# Side-chain requirements of a nanobody directed at an archaeal TIGR04076 family protein

A surface that mixes carboxylates, exposed peptide groups and hydrophobic side chains presents a binder with competing demands. Covering its nonpolar parts is favorable, but any polar group stripped of water in the process needs a new partner. Such a site is examined here on a TIGR04076 family protein from a Candidatus Bathyarchaeota archaeon, with a 112-residue nanobody (VHH) as the binder. All structures are generated by modelling, and all effects on binding are predicted from those models rather than measured.

Target sequence: MVQPDSYGGAVMAHNLRITVLRTLDPSELFDEMPVTRMDWMVPCEVFSEGQEFIVEGLRVPEGFCESAWRAINHNVRTLLYGGVLPHHEEGNVAVNCCTDGLRPVIFKIERI

Starting nanobody: EVQLVESGGGLVQAGGSLRLSCVASGITISGRLLAWYRQPPGNERDWVATISRLGPNYADSVKGRFTVSRDNAKNTLYLQMNSLEPEDTATYYCWDNRNRIWGQGTLVTVSS

Residues are numbered sequentially along each chain, without an antibody numbering scheme. The site centers on a target loop running from Val42 to Ser48 and on the strand that follows from Glu49, with Thr23 on a neighboring strand. The nanobody approaches it with all three CDRs and with framework residues Tyr37 and Trp47. Each mutant is made from, and compared with, the baseline, meaning the best design up to that point.

## N97W

In CDR3 of the nanobody, Asn97 hydrogen-bonds to the backbone of target Pro43 and Cys44. Relative to the baseline, N97W greatly weakens the predicted association, and the starting design is retained. The mutant cannot be placed reliably on the target, so its contacts are unknown. An indole is probably too bulky, and too poor a substitute for an amide, to sit against this stretch of main chain.

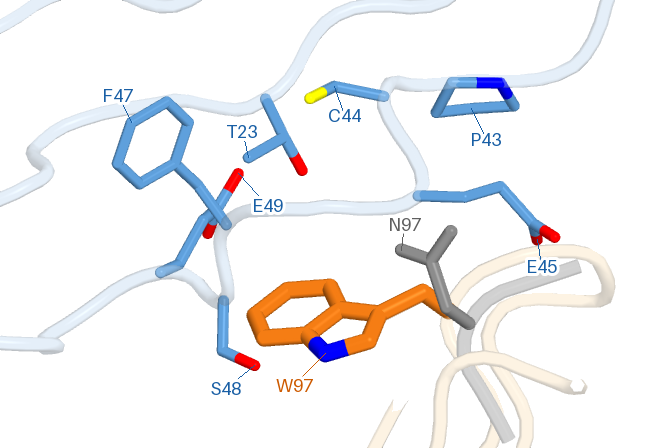
N97W, laid onto the earlier design's pose near target Pro43, Cys44 and Glu45, with the old side chain gray, the new one orange and target residues blue. These views use one predicted model apiece and draw its polar contacts as dashes; only those that persist from model to model count as bonds in the text.

## G31Y

Gly31, in CDR1, makes only marginal contact with target Glu45. With G31Y, the modelled complex remains about as stable as before, and the mutation is not kept. Tyrosine has the same marginal contact, which suggests that the added ring lies outside the interface.

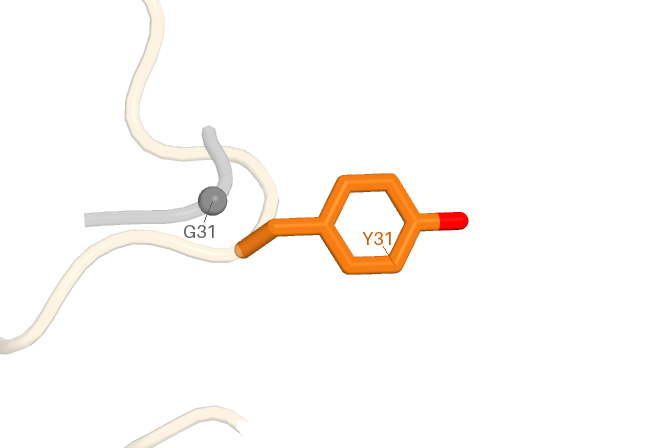
Close-up of G31Y, with no target residue near enough to be drawn.

## S52N

Ser52 of CDR2 lightly brushes target Glu45 and Val46. Computed against the baseline, S52N is positive for binding, and this mutant becomes the new baseline. Asn52 forms a hydrogen bond to the backbone of Val46, probably because its amide reaches a peptide group that the shorter serine cannot. The gain comes despite lost packing between nanobody Thr50 and target Ser48, and between nanobody Leu54 and target Val46 and Gly63.

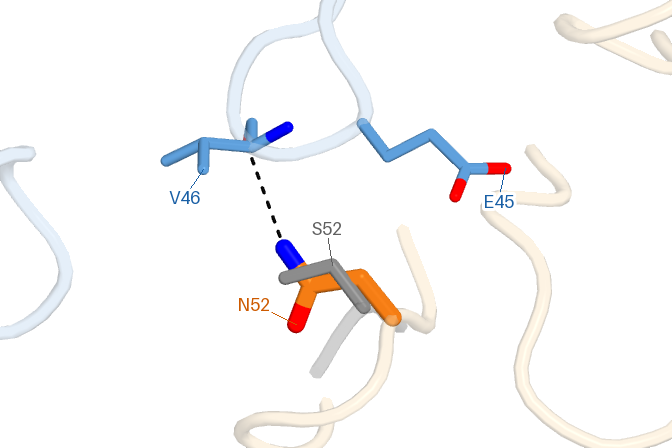
Close-up of S52N beside target Glu45 and Val46.

## N52W

The newly installed Asn52 bonds to the main chain of target Val46. When N52W is introduced, the predicted complex is much weaker, so asparagine stays. No dependable binding geometry emerges. A plausible reading is that the space beside the target loop admits a small polar group but not a fused ring system.

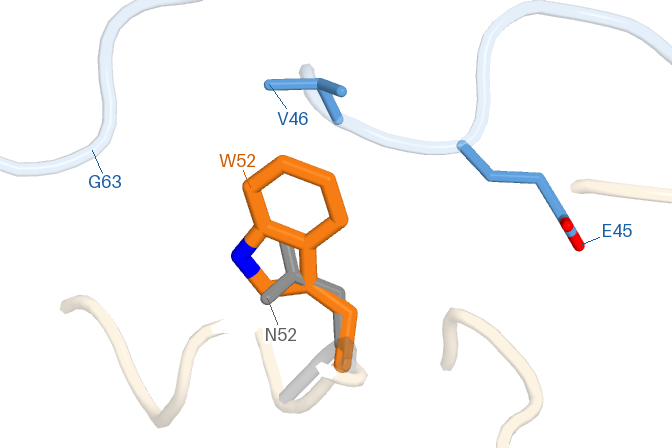
N52W, laid onto the earlier design's pose, with target Glu45, Val46 and Gly63.

## N97I

The mutation N97I replaces the CDR3 amide that engages the backbone of target Pro43 and Cys44. Judged against the baseline, it confers sharply diminished binding in the model and is set aside. Ile97 rests against Pro43 without the backbone hydrogen bonds, and nanobody Arg100 also loses its bond to the side chain of target Thr23. Since isoleucine is close to asparagine in size, bulk alone is an unlikely explanation. Hydrophobic contact apparently does not repay the cost of leaving peptide groups unpaired.

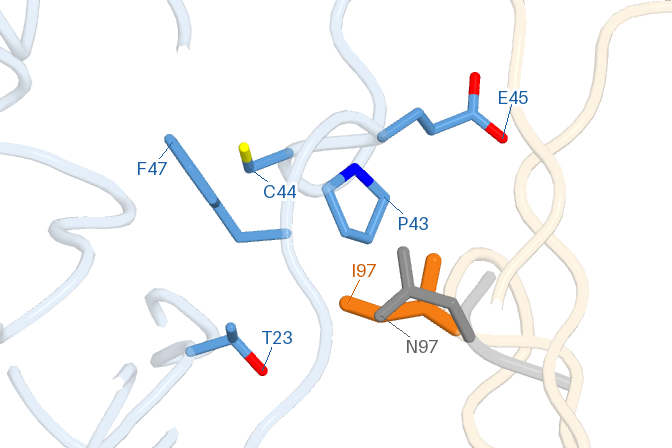
Close-up of N97I with target Thr23, Pro43 and Cys44.

## R32E

Arg32, in CDR1, only grazes target Glu45, and R32E reverses its charge. Relative to the baseline, the mutation does not appreciably alter the predicted association and is not adopted. Glu32 lies against Glu45, bringing like charges together. In CDR3, Arg98 loses its contact with target Val42 and its salt bridge to Glu45, while Arg100 loses a salt bridge to target Glu28. The contacts do not explain why these changes cost so little, although charge pairs exposed to water often contribute weakly.

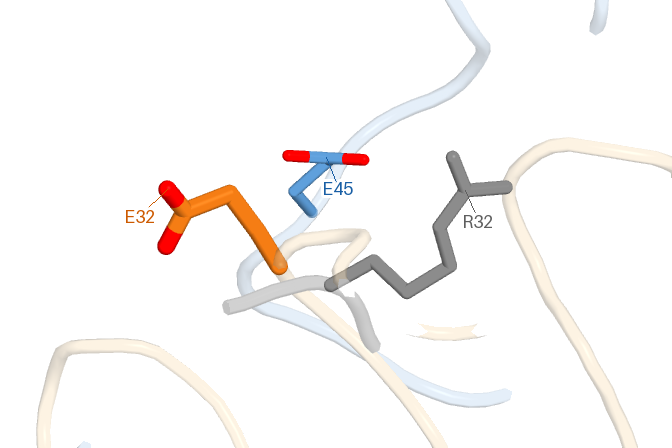
Close-up of R32E beside target Glu45.

## R100Y

In the baseline, Arg100 of CDR3 hydrogen-bonds to both the backbone and the side chain of target Thr23, pairs with Glu28 and leans on Pro43. Owing to R100Y, the modelled complex weakens considerably, and arginine is retained. Tyr100 packs against Pro43 and Asp25 but makes none of the polar interactions. The likely deficit is the guanidinium group, which offers several hydrogen-bond donors and a positive charge to an acidic corner of the target.

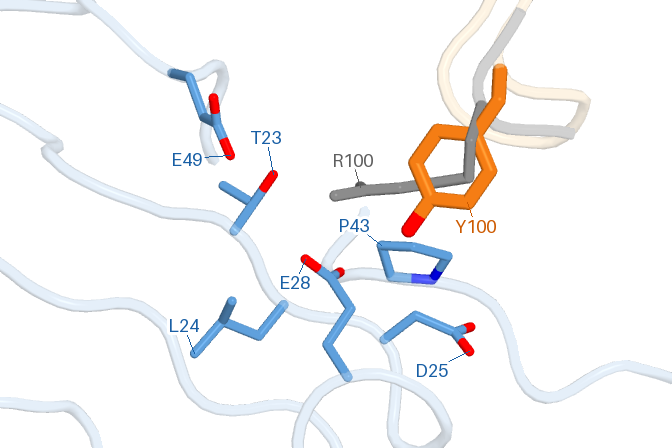
Close-up of R100Y among target Thr23, Asp25, Glu28 and Pro43.

## N52D

The mutation N52D preserves the shape of Asn52, the CDR2 partner of the target Val46 backbone, while exchanging amide for carboxylate. The computed comparison with the baseline is strongly negative for binding, and the baseline stands. The model finds no trustworthy placement for the mutant. Aspartate cannot donate a hydrogen bond and would put a negative charge near target Glu45. Because serine, also a non-amide, is tolerated in the starting design, the charge may matter more than the missing bond.

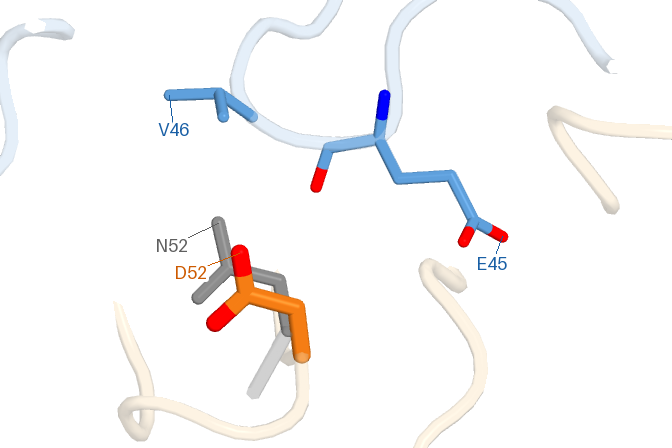
N52D, laid onto the earlier design's pose, beside target Glu45 and Val46.

## R32N

Arg32 sits at the fringe of the site, just within reach of target Glu45. When R32N is introduced, the predicted complex is essentially no different, and the baseline is unchanged. Asn32 is equally peripheral. Elsewhere on the nanobody, the Leu33 backbone bonds to target Glu45, Leu54 regains contact with Gly63, and Asn57 bonds to the Glu62 backbone, while Arg98 gives up its salt bridge. These shifts may offset one another or may each be minor.

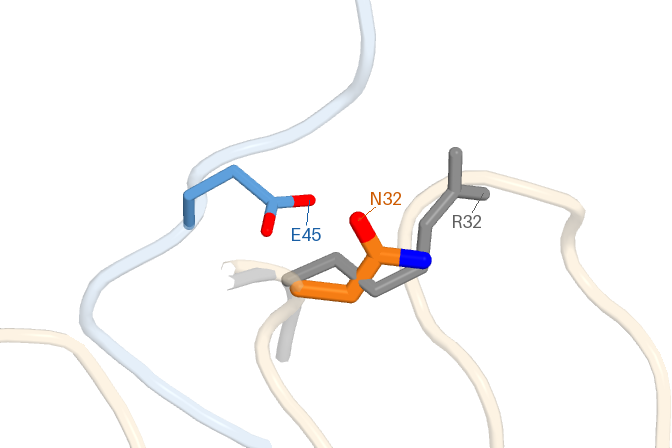
Close-up of R32N beside target Glu45.

## L33Y

Leu33 of CDR1 packs against target Glu45, Val46 and Phe47, in the middle of the loop. Judged against the baseline, L33Y confers greatly diminished predicted binding, so leucine remains. The mutant has no well-defined position on the target. Leucine presumably fills a confined, largely nonpolar space, where a longer, rigid ring bearing a hydroxyl is hard to accommodate.

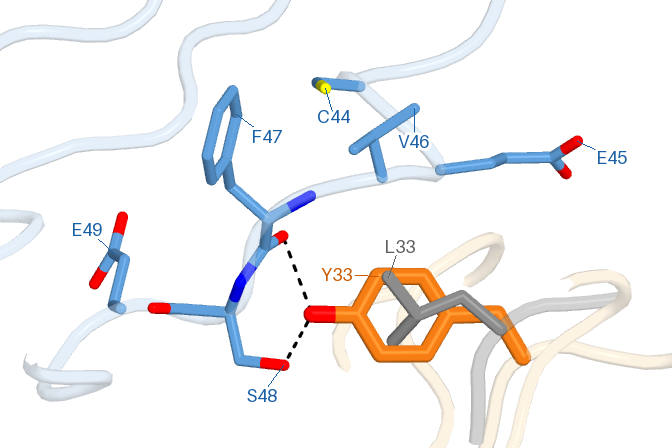
Close-up of L33Y with target residues Cys44 through Glu49.

## N97T

The mutation N97T puts a small hydroxyl-bearing residue in place of the amide that bonds to the backbone of target Pro43 and Cys44. Relative to the baseline, it weakens the predicted association and is not carried forward. Like isoleucine, Thr97 merely packs on Pro43, and the bond from nanobody Arg100 to the Thr23 side chain again disappears. The penalty is milder than for isoleucine or tryptophan, perhaps because threonine is smaller and polar. Polarity alone seems insufficient without the reach and geometry of asparagine.

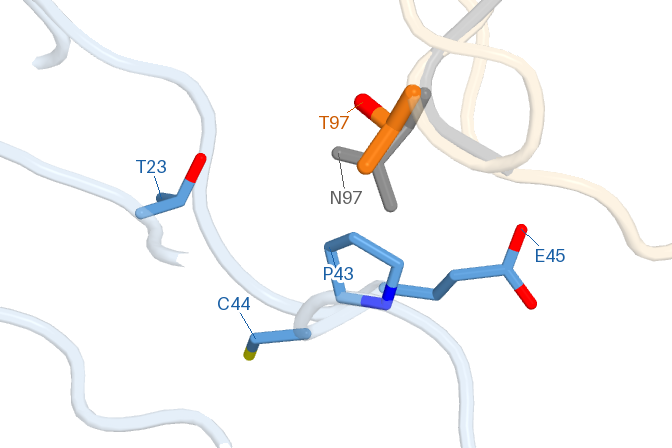
Close-up of N97T with target Thr23, Pro43 and Cys44.

## R32T

With R32T, a short, branched side chain replaces the arginine that skims target Glu45. The modelled complex holds about as well as before, and Arg32 is kept. Thr32 likewise hardly meets the target. Nanobody Arg98 releases Val42 and Glu45, while Asn97 and the Leu33 backbone gain hydrogen bonds to Glu45 and Leu54 contacts Gly63. Target Glu45 thus appears able to exchange partners at little cost.

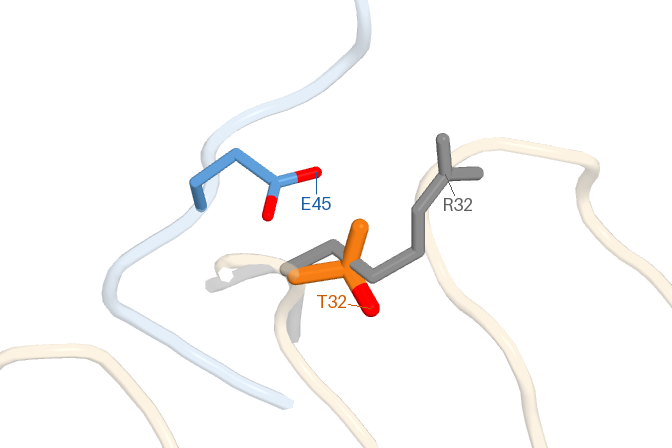
Close-up of R32T beside target Glu45.

## R100F

The mutation R100F places a purely hydrophobic ring where Arg100 engages target Thr23, Glu28 and Pro43. Computed against the baseline, the outcome is strongly negative for binding, and the mutant is discarded. No reliable arrangement of the complex is obtained. Together with the tyrosine mutant, this suggests that aromatic packing cannot replace the hydrogen bonding and charge of arginine here.

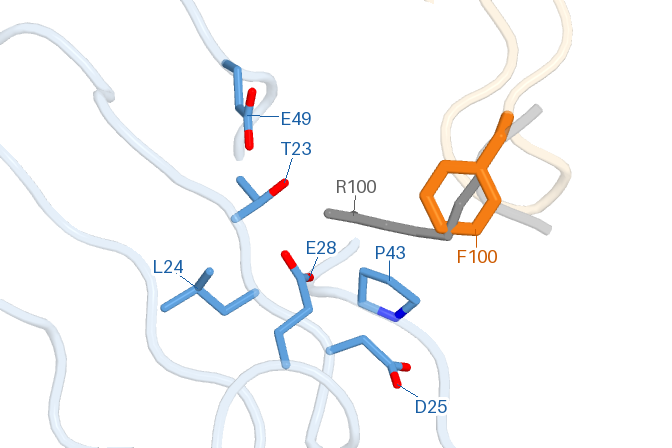
Close-up of R100F among target Thr23, Asp25, Glu28 and Pro43.

## R98P

Arg98, in CDR3, lies against target Val42 and forms a salt bridge with Glu45. When R98P is introduced, the predicted complex is about as tight as the baseline, which is retained. Pro98 packs against both Val42 and Glu45, and the adjacent Asn97 gains a hydrogen bond to Glu45. As with the mutants at position 32, the salt bridge appears dispensable, possibly because other contacts compensate.

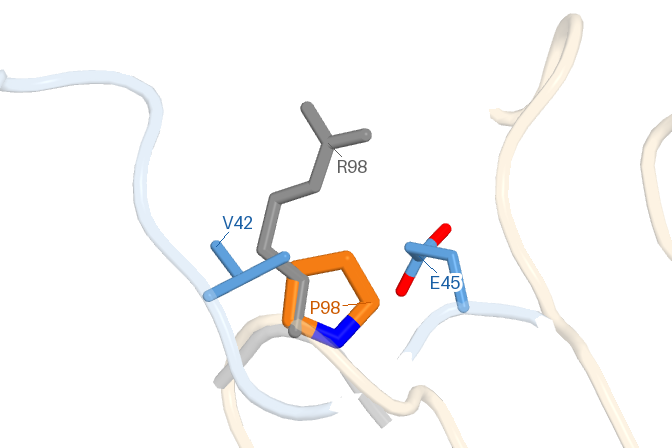
Close-up of R98P with target Val42 and Glu45.

## N57Q

Asn57 of CDR2 bonds to the backbone of target Glu62 in the starting design, but in the current baseline it has only a glancing contact with Gln51. Judged against that baseline, N57Q confers improved predicted binding, and it is carried forward alongside S52N. Gln57 hydrogen-bonds to Gln51 on the target strand. The extra methylene group probably lets the same amide chemistry span a gap that asparagine leaves open.

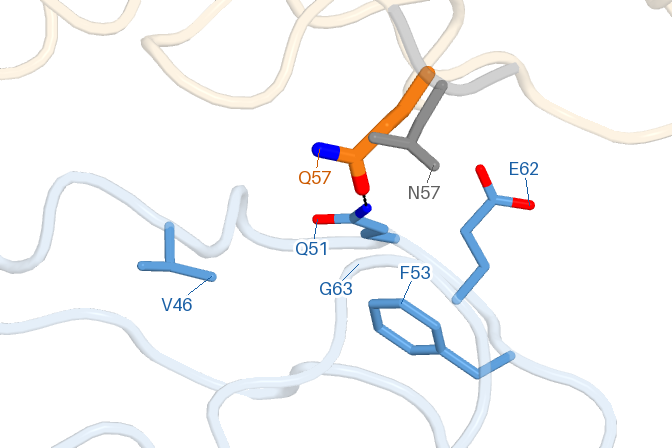
Close-up of N57Q with target Val46, Gln51, Phe53, Glu62 and Gly63.

## R32S

In the baseline carrying S52N and N57Q, Arg32 still makes little contact with target Glu45. Relative to this design, R32S leaves the predicted association essentially unaltered and is not adopted. Ser32 stays at the periphery. Nanobody Leu33 gains packing with target Phe47, and both its backbone and Asn97 bond to Glu45. Meanwhile, Asn52 loses a bond to the Glu45 backbone and Arg98 lets go of Val42 and Glu45. Position 32 seems to redistribute nearby contacts without changing their net value.

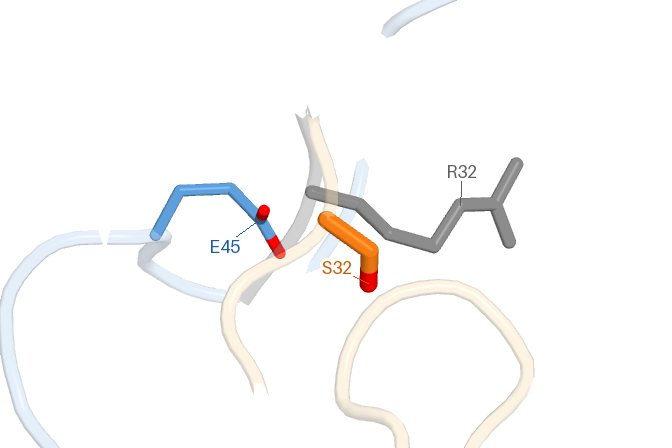
Close-up of R32S beside target Glu45.

## The resulting design

The best design combines S52N and N57Q, both in CDR2. It is predicted to bind far better than the starting nanobody, although confidence in the modelled interface is only moderate.

Final nanobody: EVQLVESGGGLVQAGGSLRLSCVASGITISGRLLAWYRQPPGNERDWVATINRLGPQYADSVKGRFTVSRDNAKNTLYLQMNSLEPEDTATYYCWDNRNRIWGQGTLVTVSS

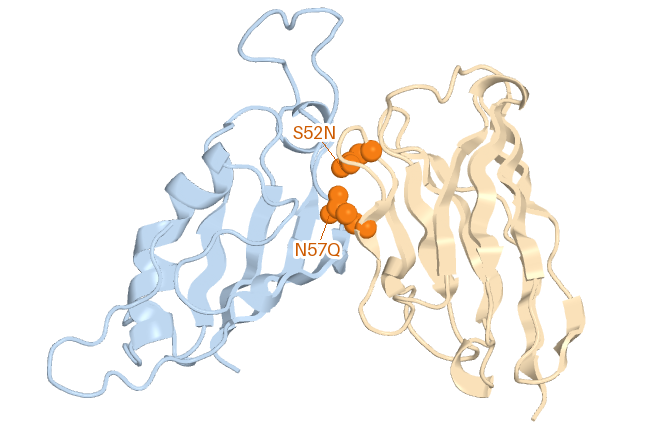
The whole final complex, with the target pale blue, the nanobody pale orange and the side chains changed by S52N and N57Q as orange spheres.

## What the target asks of a binder

The predictions favor neutral amides of the appropriate length along the target loop and strand. Nanobody Asn97 pairs with the backbone of Pro43 and Cys44, Asn52 with the backbone of Glu45 and Val46, and Gln57 with Gln51. They also favor arginine at position 100, facing target Thr23 and Glu28, and leucine over tyrosine at position 33, against Glu45 and Val46. Nanobody Tyr37, Trp47 and Thr50 cover target Ser48 through Gln51, but their requirements remain untested.

The models disfavor the aromatic replacements tried at positions 33, 52, 97 and 100, a carboxylate at 52, and β-branched residues at 97. Positions 31, 32 and 98 tolerate the substitutions examined, and a salt bridge to target Glu45 appears optional. On this acidic surface, the predicted gains come from amides placed within hydrogen-bonding reach of the target.